The target is pyrin, from Boreoeutheria, possibly just one domain of it: MAKTPSDHLLSTLEELVPYDFEKFKFKLQNTSVQKEHSRIPRSQIQRARPVKMATLLVTYYGEEYAVQLTLQVLRAINQRLLAEELHRAAIQGHWRHLAQG

We start from this 74-residue minibinder: NEEEEDEDDEYSEEYIRKKDIAWQIFDKLMEKKKNKGGGEDAEDEVFDIFQPIFRLIEKGEITVEELKKILKAL

Every structure here comes from a prediction model, and every effect on binding is computed from the modelled interface rather than measured.

Our first design makes two edits to the binder, Asn1 to His and Trp23 to Lys. Asn1 sits in a loop with no lasting hold on pyrin, while Trp23, in the first helix, lies against pyrin's Lys25, Phe26, Gln29, Arg42 and Gln46. For this variant, predicted binding deteriorates. The model cannot place the binder reliably. I suspect the loss of the broad ring, with a positive charge arriving near pyrin's Lys25 and Arg42, though the edits are not separated.

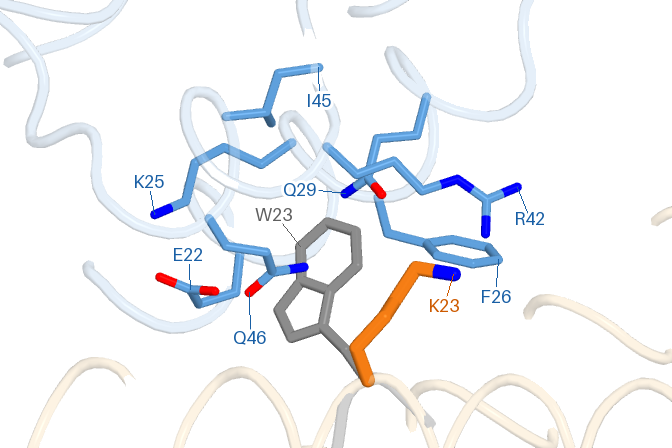
Trp23 to Lys, with the old side chain gray, the new one orange and pyrin's residues, including Lys25, Phe26 and Arg42, blue. These views use one predicted model apiece and draw its polar contacts as dashes; the text counts only contacts that most of the models share.

So the starting design remains our incumbent, the best so far and the base for further edits. Next come Ile16 to His and Gln24 to Asp, both in the first helix. Ile16 grazes pyrin's Arg47, and Gln24 has no regular partner. The pair leaves an about equally good binder in the prediction. The pose moves, His16 settles against Arg47, and Asp24 forms a salt bridge with pyrin's Arg42. Exposed charge pairs compete with water, which may be why this one brings no evident gain.

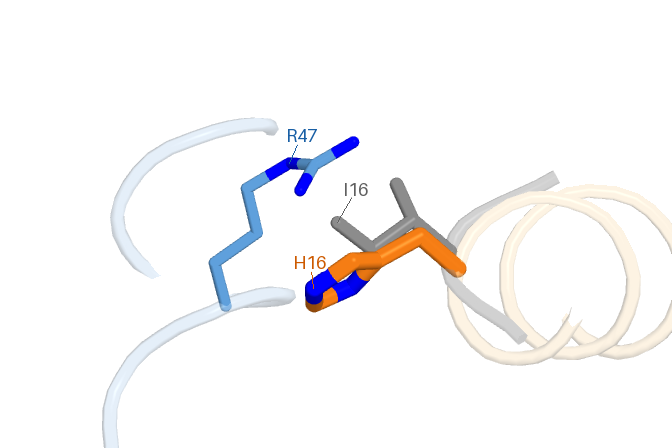
Ile16 to His, beside pyrin's Arg47.

Now we change Asp20 to Leu and Phe54 to Leu. Asp20, in the first helix, just brushes pyrin's Gln46, and Phe54, in the second, rests on pyrin's Tyr19. The modelled hold is looser. No dependable pose emerges. Leucine may be a poor substitute for a ring against Tyr19, but removing the charge at 20 could matter too.

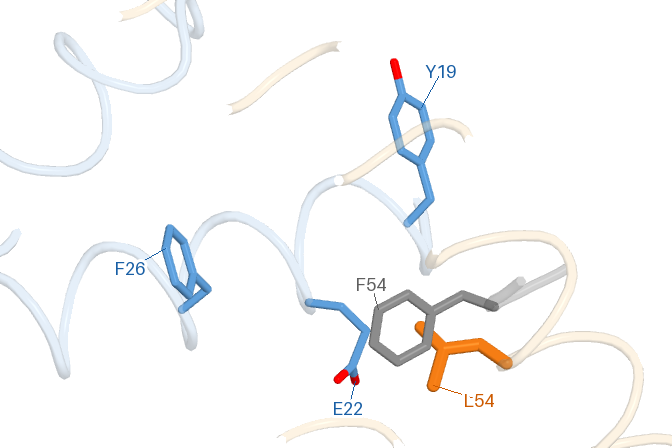
Phe54 to Leu, with pyrin's Tyr19, Glu22 and Phe26.

Take a single edit, Gln51 to Met, at another second-helix residue that leans on pyrin's Tyr19. Here the edit lowers predicted binding. The binder's placement becomes uncertain, so we have no new contacts to explain why a side chain of similar length fares worse.

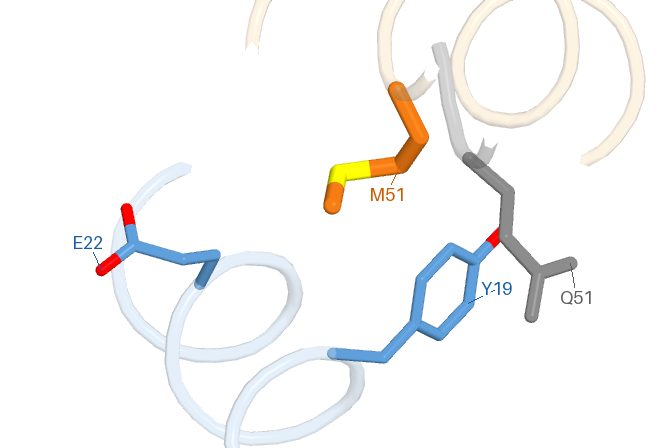
Gln51 to Met, with pyrin's Tyr19 and Glu22.

What about Ile16 to His by itself, replacing that light touch on pyrin's Arg47? For this variant, predicted binding persists about unchanged. In a shifted pose, His16 lies against Arg47 and the binder's Met30 reaches pyrin's Phe26. Apparently a fuller contact list need not mean a better interface.

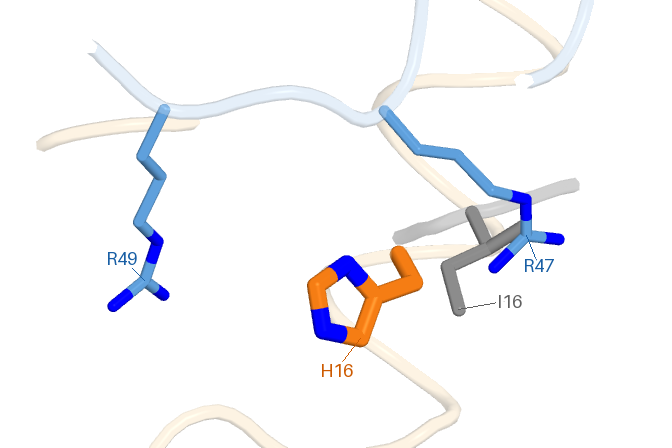
Ile16 to His, with pyrin's Arg47 and Arg49.

We turn to the binder's Phe26, in the first helix, and change it to Tyr. It happens to sit against pyrin's own Phe26. The edit leaves a weaker binder, by prediction. The model no longer settles on a pose. Tyrosine adds only a hydroxyl, so perhaps this spot has no room for it, or no polar partner.

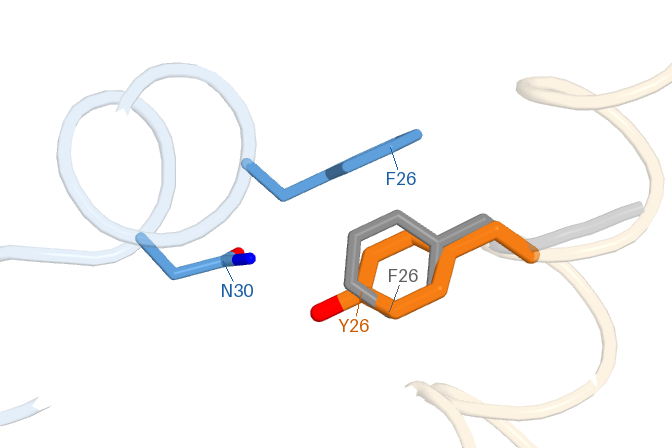
The binder's Phe26 to Tyr, laid onto the earlier design's pose, with pyrin's Phe26 and Asn30.

The next edit is Phe50 to Pro, in the second helix, where the ring skims pyrin's Tyr19. The computed grip loosens. There is no trustworthy pose to inspect, but proline lacks the backbone NH that a helix needs, and may distort the helix facing Tyr19.

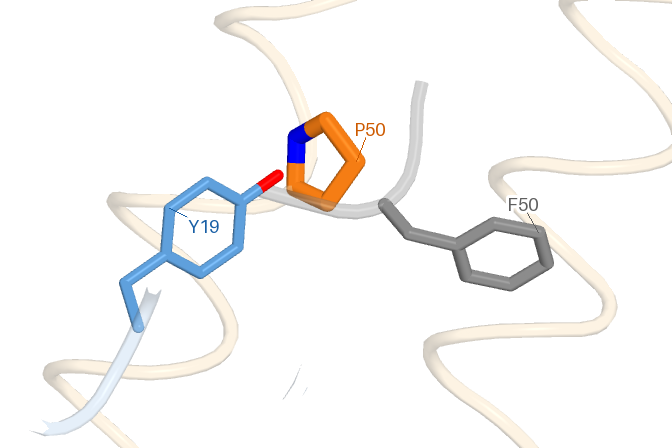
Phe50 to Pro, beside pyrin's Tyr19.

Now consider Trp23 to Asn with Asp27 to Trp. Trp23 covers the patch around pyrin's Phe26, and Asp27, a helical turn along, pairs with pyrin's Arg42. Here the edits lower predicted binding. The docking is unreliable. With both the original ring and the salt bridge removed, a tryptophan one turn away seemingly cannot compensate.

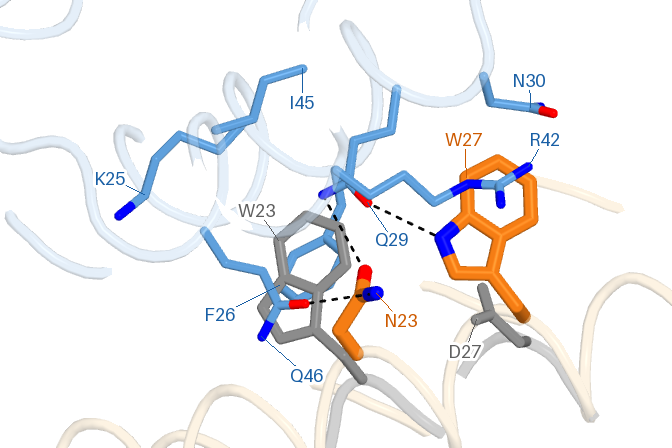
Trp23 to Asn and Asp27 to Trp, with pyrin's residues including Phe26, Gln29 and Arg42.

This design carries Tyr11 to Arg and Gln24 to Ser. Tyr11, in a loop, rests on pyrin's Arg49, and Gln24 holds nothing steadily. Binding probably stays much as it was, according to the model. Arg11 still lies on Arg49 despite their like charges, Ser24 finds no partner, and the binder's Asp20 gains a salt bridge with pyrin's Arg47. That gain may offset the repulsion, or this edge may simply be forgiving.

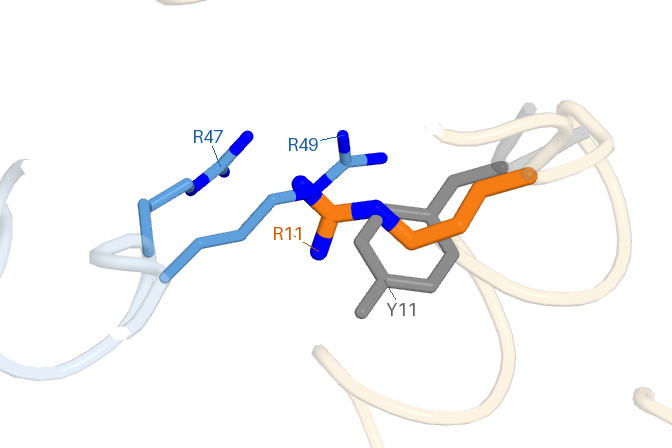
Tyr11 to Arg, with the old binder laid onto the new pose, near pyrin's Arg47 and Arg49.

Next we combine Phe26 to Tyr with Phe54 to Ile, altering the binder's rings that meet pyrin's Phe26 and Tyr19, respectively. The result is predicted to be a weaker binder. Its position on pyrin is uncertain. Tyr26 was enough to do this alone, so we learn little about Ile54.

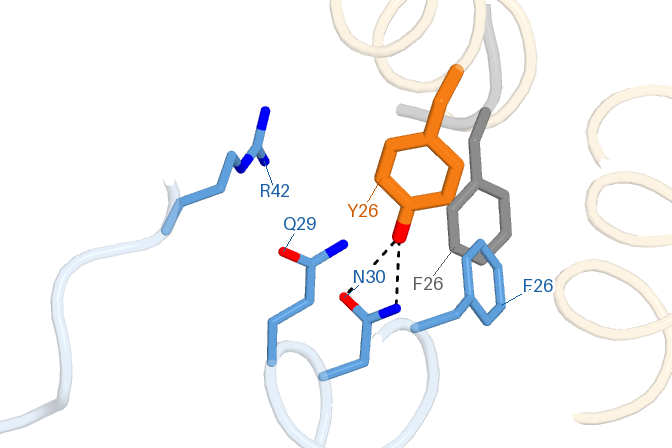
The binder's Phe26 to Tyr, with pyrin's Phe26, Gln29, Asn30 and Arg42.

Staying with the binder's Phe26, the partner of pyrin's Phe26, we change it to Leu. The modelled hold is far tighter. Leu26 keeps that contact, the pose shifts, and the binder's Asp27 and Met30 now reach the same ring, while its Asp44 hydrogen-bonds to pyrin's Asn78. A smaller hydrophobic side chain plausibly lets the helix seat better, which also fits the result with the larger tyrosine. This design becomes the incumbent.

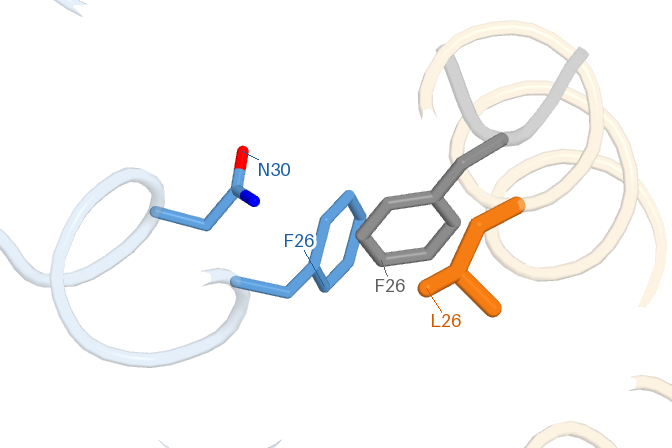
The binder's Phe26 to Leu, with pyrin's Phe26 and Asn30.

On that background we try Asp8 to His and Phe50 to Tyr. Asp8 is a loop residue without a steady partner, and Phe50 now lies properly against pyrin's Tyr19. Here the edits raise predicted binding. Tyr50 keeps Tyr19 and also meets pyrin's Glu22, hydrogen-bonding to it, while His8 only grazes pyrin's Arg49. The binder's Trp23 also comes to rest on Glu22, and its Lys19 is no longer near pyrin's like-charged Lys25. A hydroxyl finding an acceptor is an attractive explanation, though His8 may contribute. Both edits enter the incumbent.

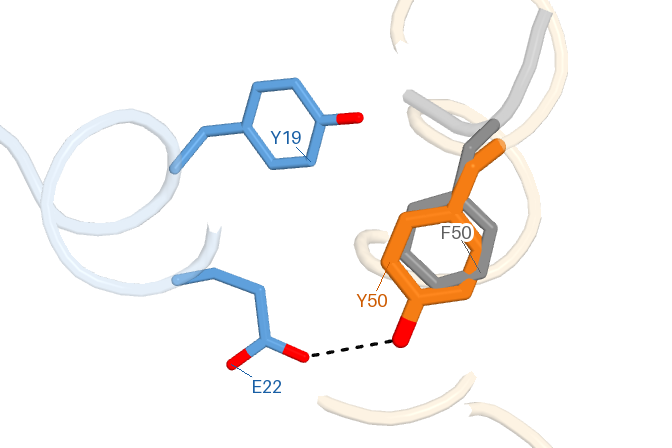
Phe50 to Tyr, with pyrin's Tyr19 and Glu22.

Now we change Trp23 to Ile and Phe47 to Tyr. Trp23 spans its broad patch and hydrogen-bonds to pyrin's Glu22. Phe47, in the second helix, touches pyrin's Lys23 and Phe26, and shares a backbone hydrogen bond with its Tyr19. For this variant, predicted binding deteriorates sharply. No credible pose remains. Isoleucine offers neither tryptophan's area nor its ring NH, and a hydroxyl at 47 might crowd the interface. Either could be responsible.

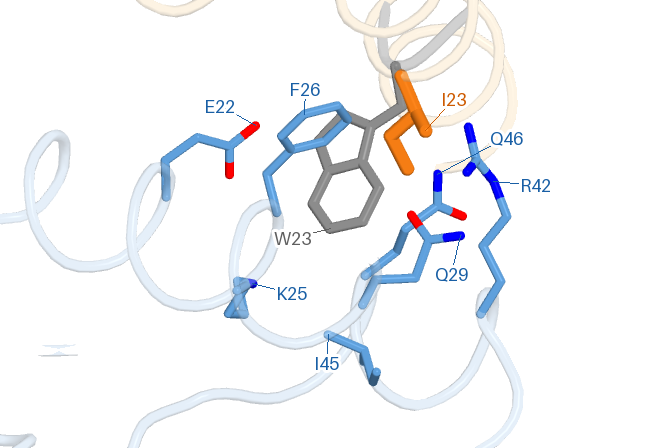
Trp23 to Ile, laid onto the earlier design's pose, with pyrin's residues including Glu22, Phe26 and Arg42.

The next pair is Asp27 to Lys and Gln51 to Leu. Asp27 touches pyrin's Phe26 and bridges to its Arg42, while Gln51 meets pyrin's Tyr19 through packing and a backbone hydrogen bond. They leave a binder predicted to be about equally good. Lys27 keeps Phe26 but loses the bridge, Leu51 preserves both interactions, and the binder's Phe47 now also lies against Tyr19. So the bridge looks dispensable here, unless the other edit compensates. The incumbent stays.

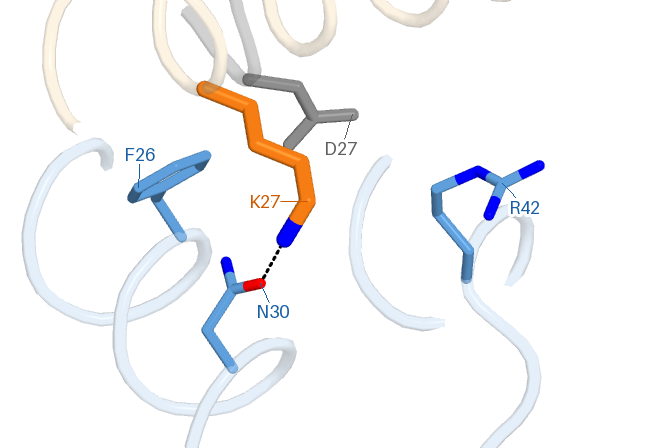
Asp27 to Lys, with pyrin's Phe26, Asn30 and Arg42.

We return to Ile16 to His, in an incumbent where Ile16 already sits against pyrin's Arg47. The computed hold is looser. His16 keeps that contact, but the binder's Tyr11 slips off Arg47, its Tyr50 stops packing against pyrin's Glu22, and its Lys19 again approaches pyrin's Lys25. These indirect changes may explain why an edit that was neutral earlier now costs something.

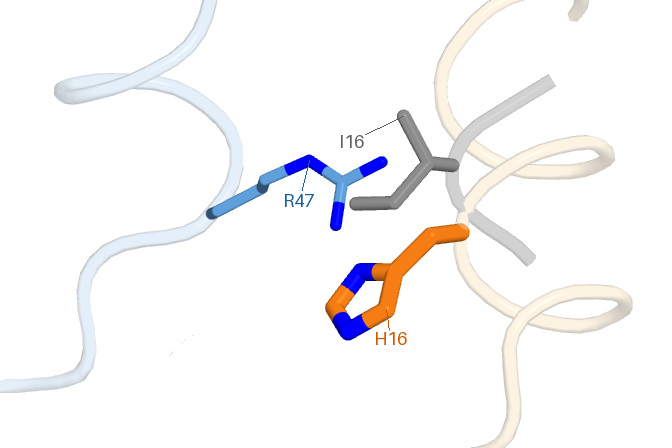
Ile16 to His, next to pyrin's Arg47.

Now take Ile16 to His together with Lys33 to Val. Ile16 rests on pyrin's Arg47, and Lys33, farther along the first helix, has no consistent contact. Here the edits raise predicted binding. His16 stays on Arg47, Val33 stays clear of pyrin, and the binder's Lys19 gains packing and a backbone hydrogen bond with pyrin's Gln46. Since His16 alone was worse, Val33 makes the difference in this pairing, though its contacts do not show how. Both are carried into the new incumbent.

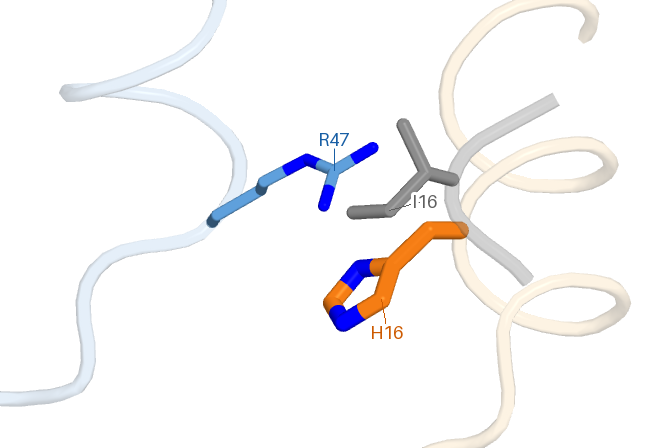
Ile16 to His, shown with pyrin's Arg47.

Consider Tyr50 to Arg, replacing the ring that lies on pyrin's Tyr19 and Glu22 and hydrogen-bonds to the latter. For this variant, modelled binding deteriorates greatly. You might expect a salt bridge with Glu22, but Arg50 touches only Tyr19. The pose shifts, the binder's Lys19 and Trp23 lose their polar links to Glu22, and Lys19 loses its hydrogen bond to pyrin's Gln46. New contacts, including the binder's Asp44 bridging to pyrin's Lys23, do not make up for this. The rigid ring probably helps hold the whole arrangement in place.

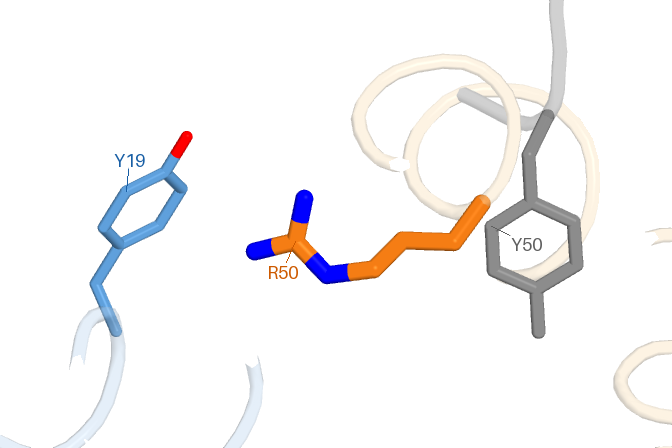
Tyr50 to Arg, with the old binder laid onto the new pose, beside pyrin's Tyr19.

Then there is Glu10 to Asp, at a loop residue that just reaches pyrin's Arg49. The edit leaves an about equally good binder in the model. The shorter side chain loses that faint contact, which presumably contributed little, and the incumbent stands.

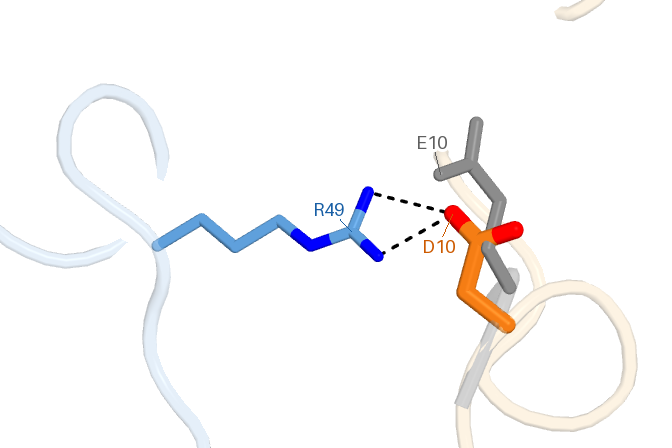
Glu10 to Asp, near pyrin's Arg49.

The best design overall therefore carries Asp8 to His, Ile16 to His, Phe26 to Leu, Lys33 to Val and Phe50 to Tyr. It is predicted to bind far better than the start, with a confidently modelled interface.

Here is its sequence: NEEEEDEHDEYSEEYHRKKDIAWQILDKLMEKVKNKGGGEDAEDEVFDIYQPIFRLIEKGEITVEELKKILKAL

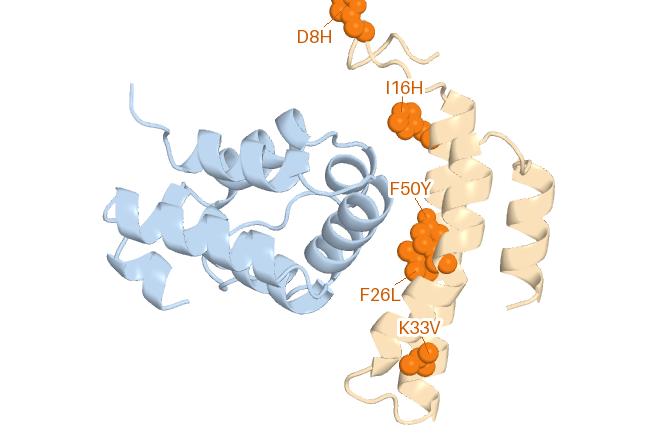
The whole final complex, with pyrin pale blue, the binder pale orange and the side chains that differ from the start as orange spheres.

So what does pyrin want? The predictions favor a binder whose two helices cover pyrin's Phe26 and Tyr19 and offer polar partners to its Glu22. Around pyrin's Phe26, they favor a compact hydrophobic leucine at binder position 26, the clearest single gain, flanked by Trp23, Met30 and Phe47. Every design replacing Trp23 fares worse, although each carries a second edit.

Around pyrin's Tyr19, they favor a ring at binder position 50, with tyrosine able to hydrogen-bond to Glu22, supported by Gln51 and Phe54. Leucine at 51 is tolerated in the one pairing tried, and the case for keeping Phe54 rests on paired edits. The binder's Lys19 supplies a positive charge for Glu22, and its Glu43 a negative one for pyrin's Lys27, though neither is tested directly.

The predictions argue against tyrosine at binder position 26, proline or arginine at 50, and methionine at 51. They give little reason to chase salt bridges with pyrin's Arg42 or Arg47, and His16 is worth keeping only alongside Val33.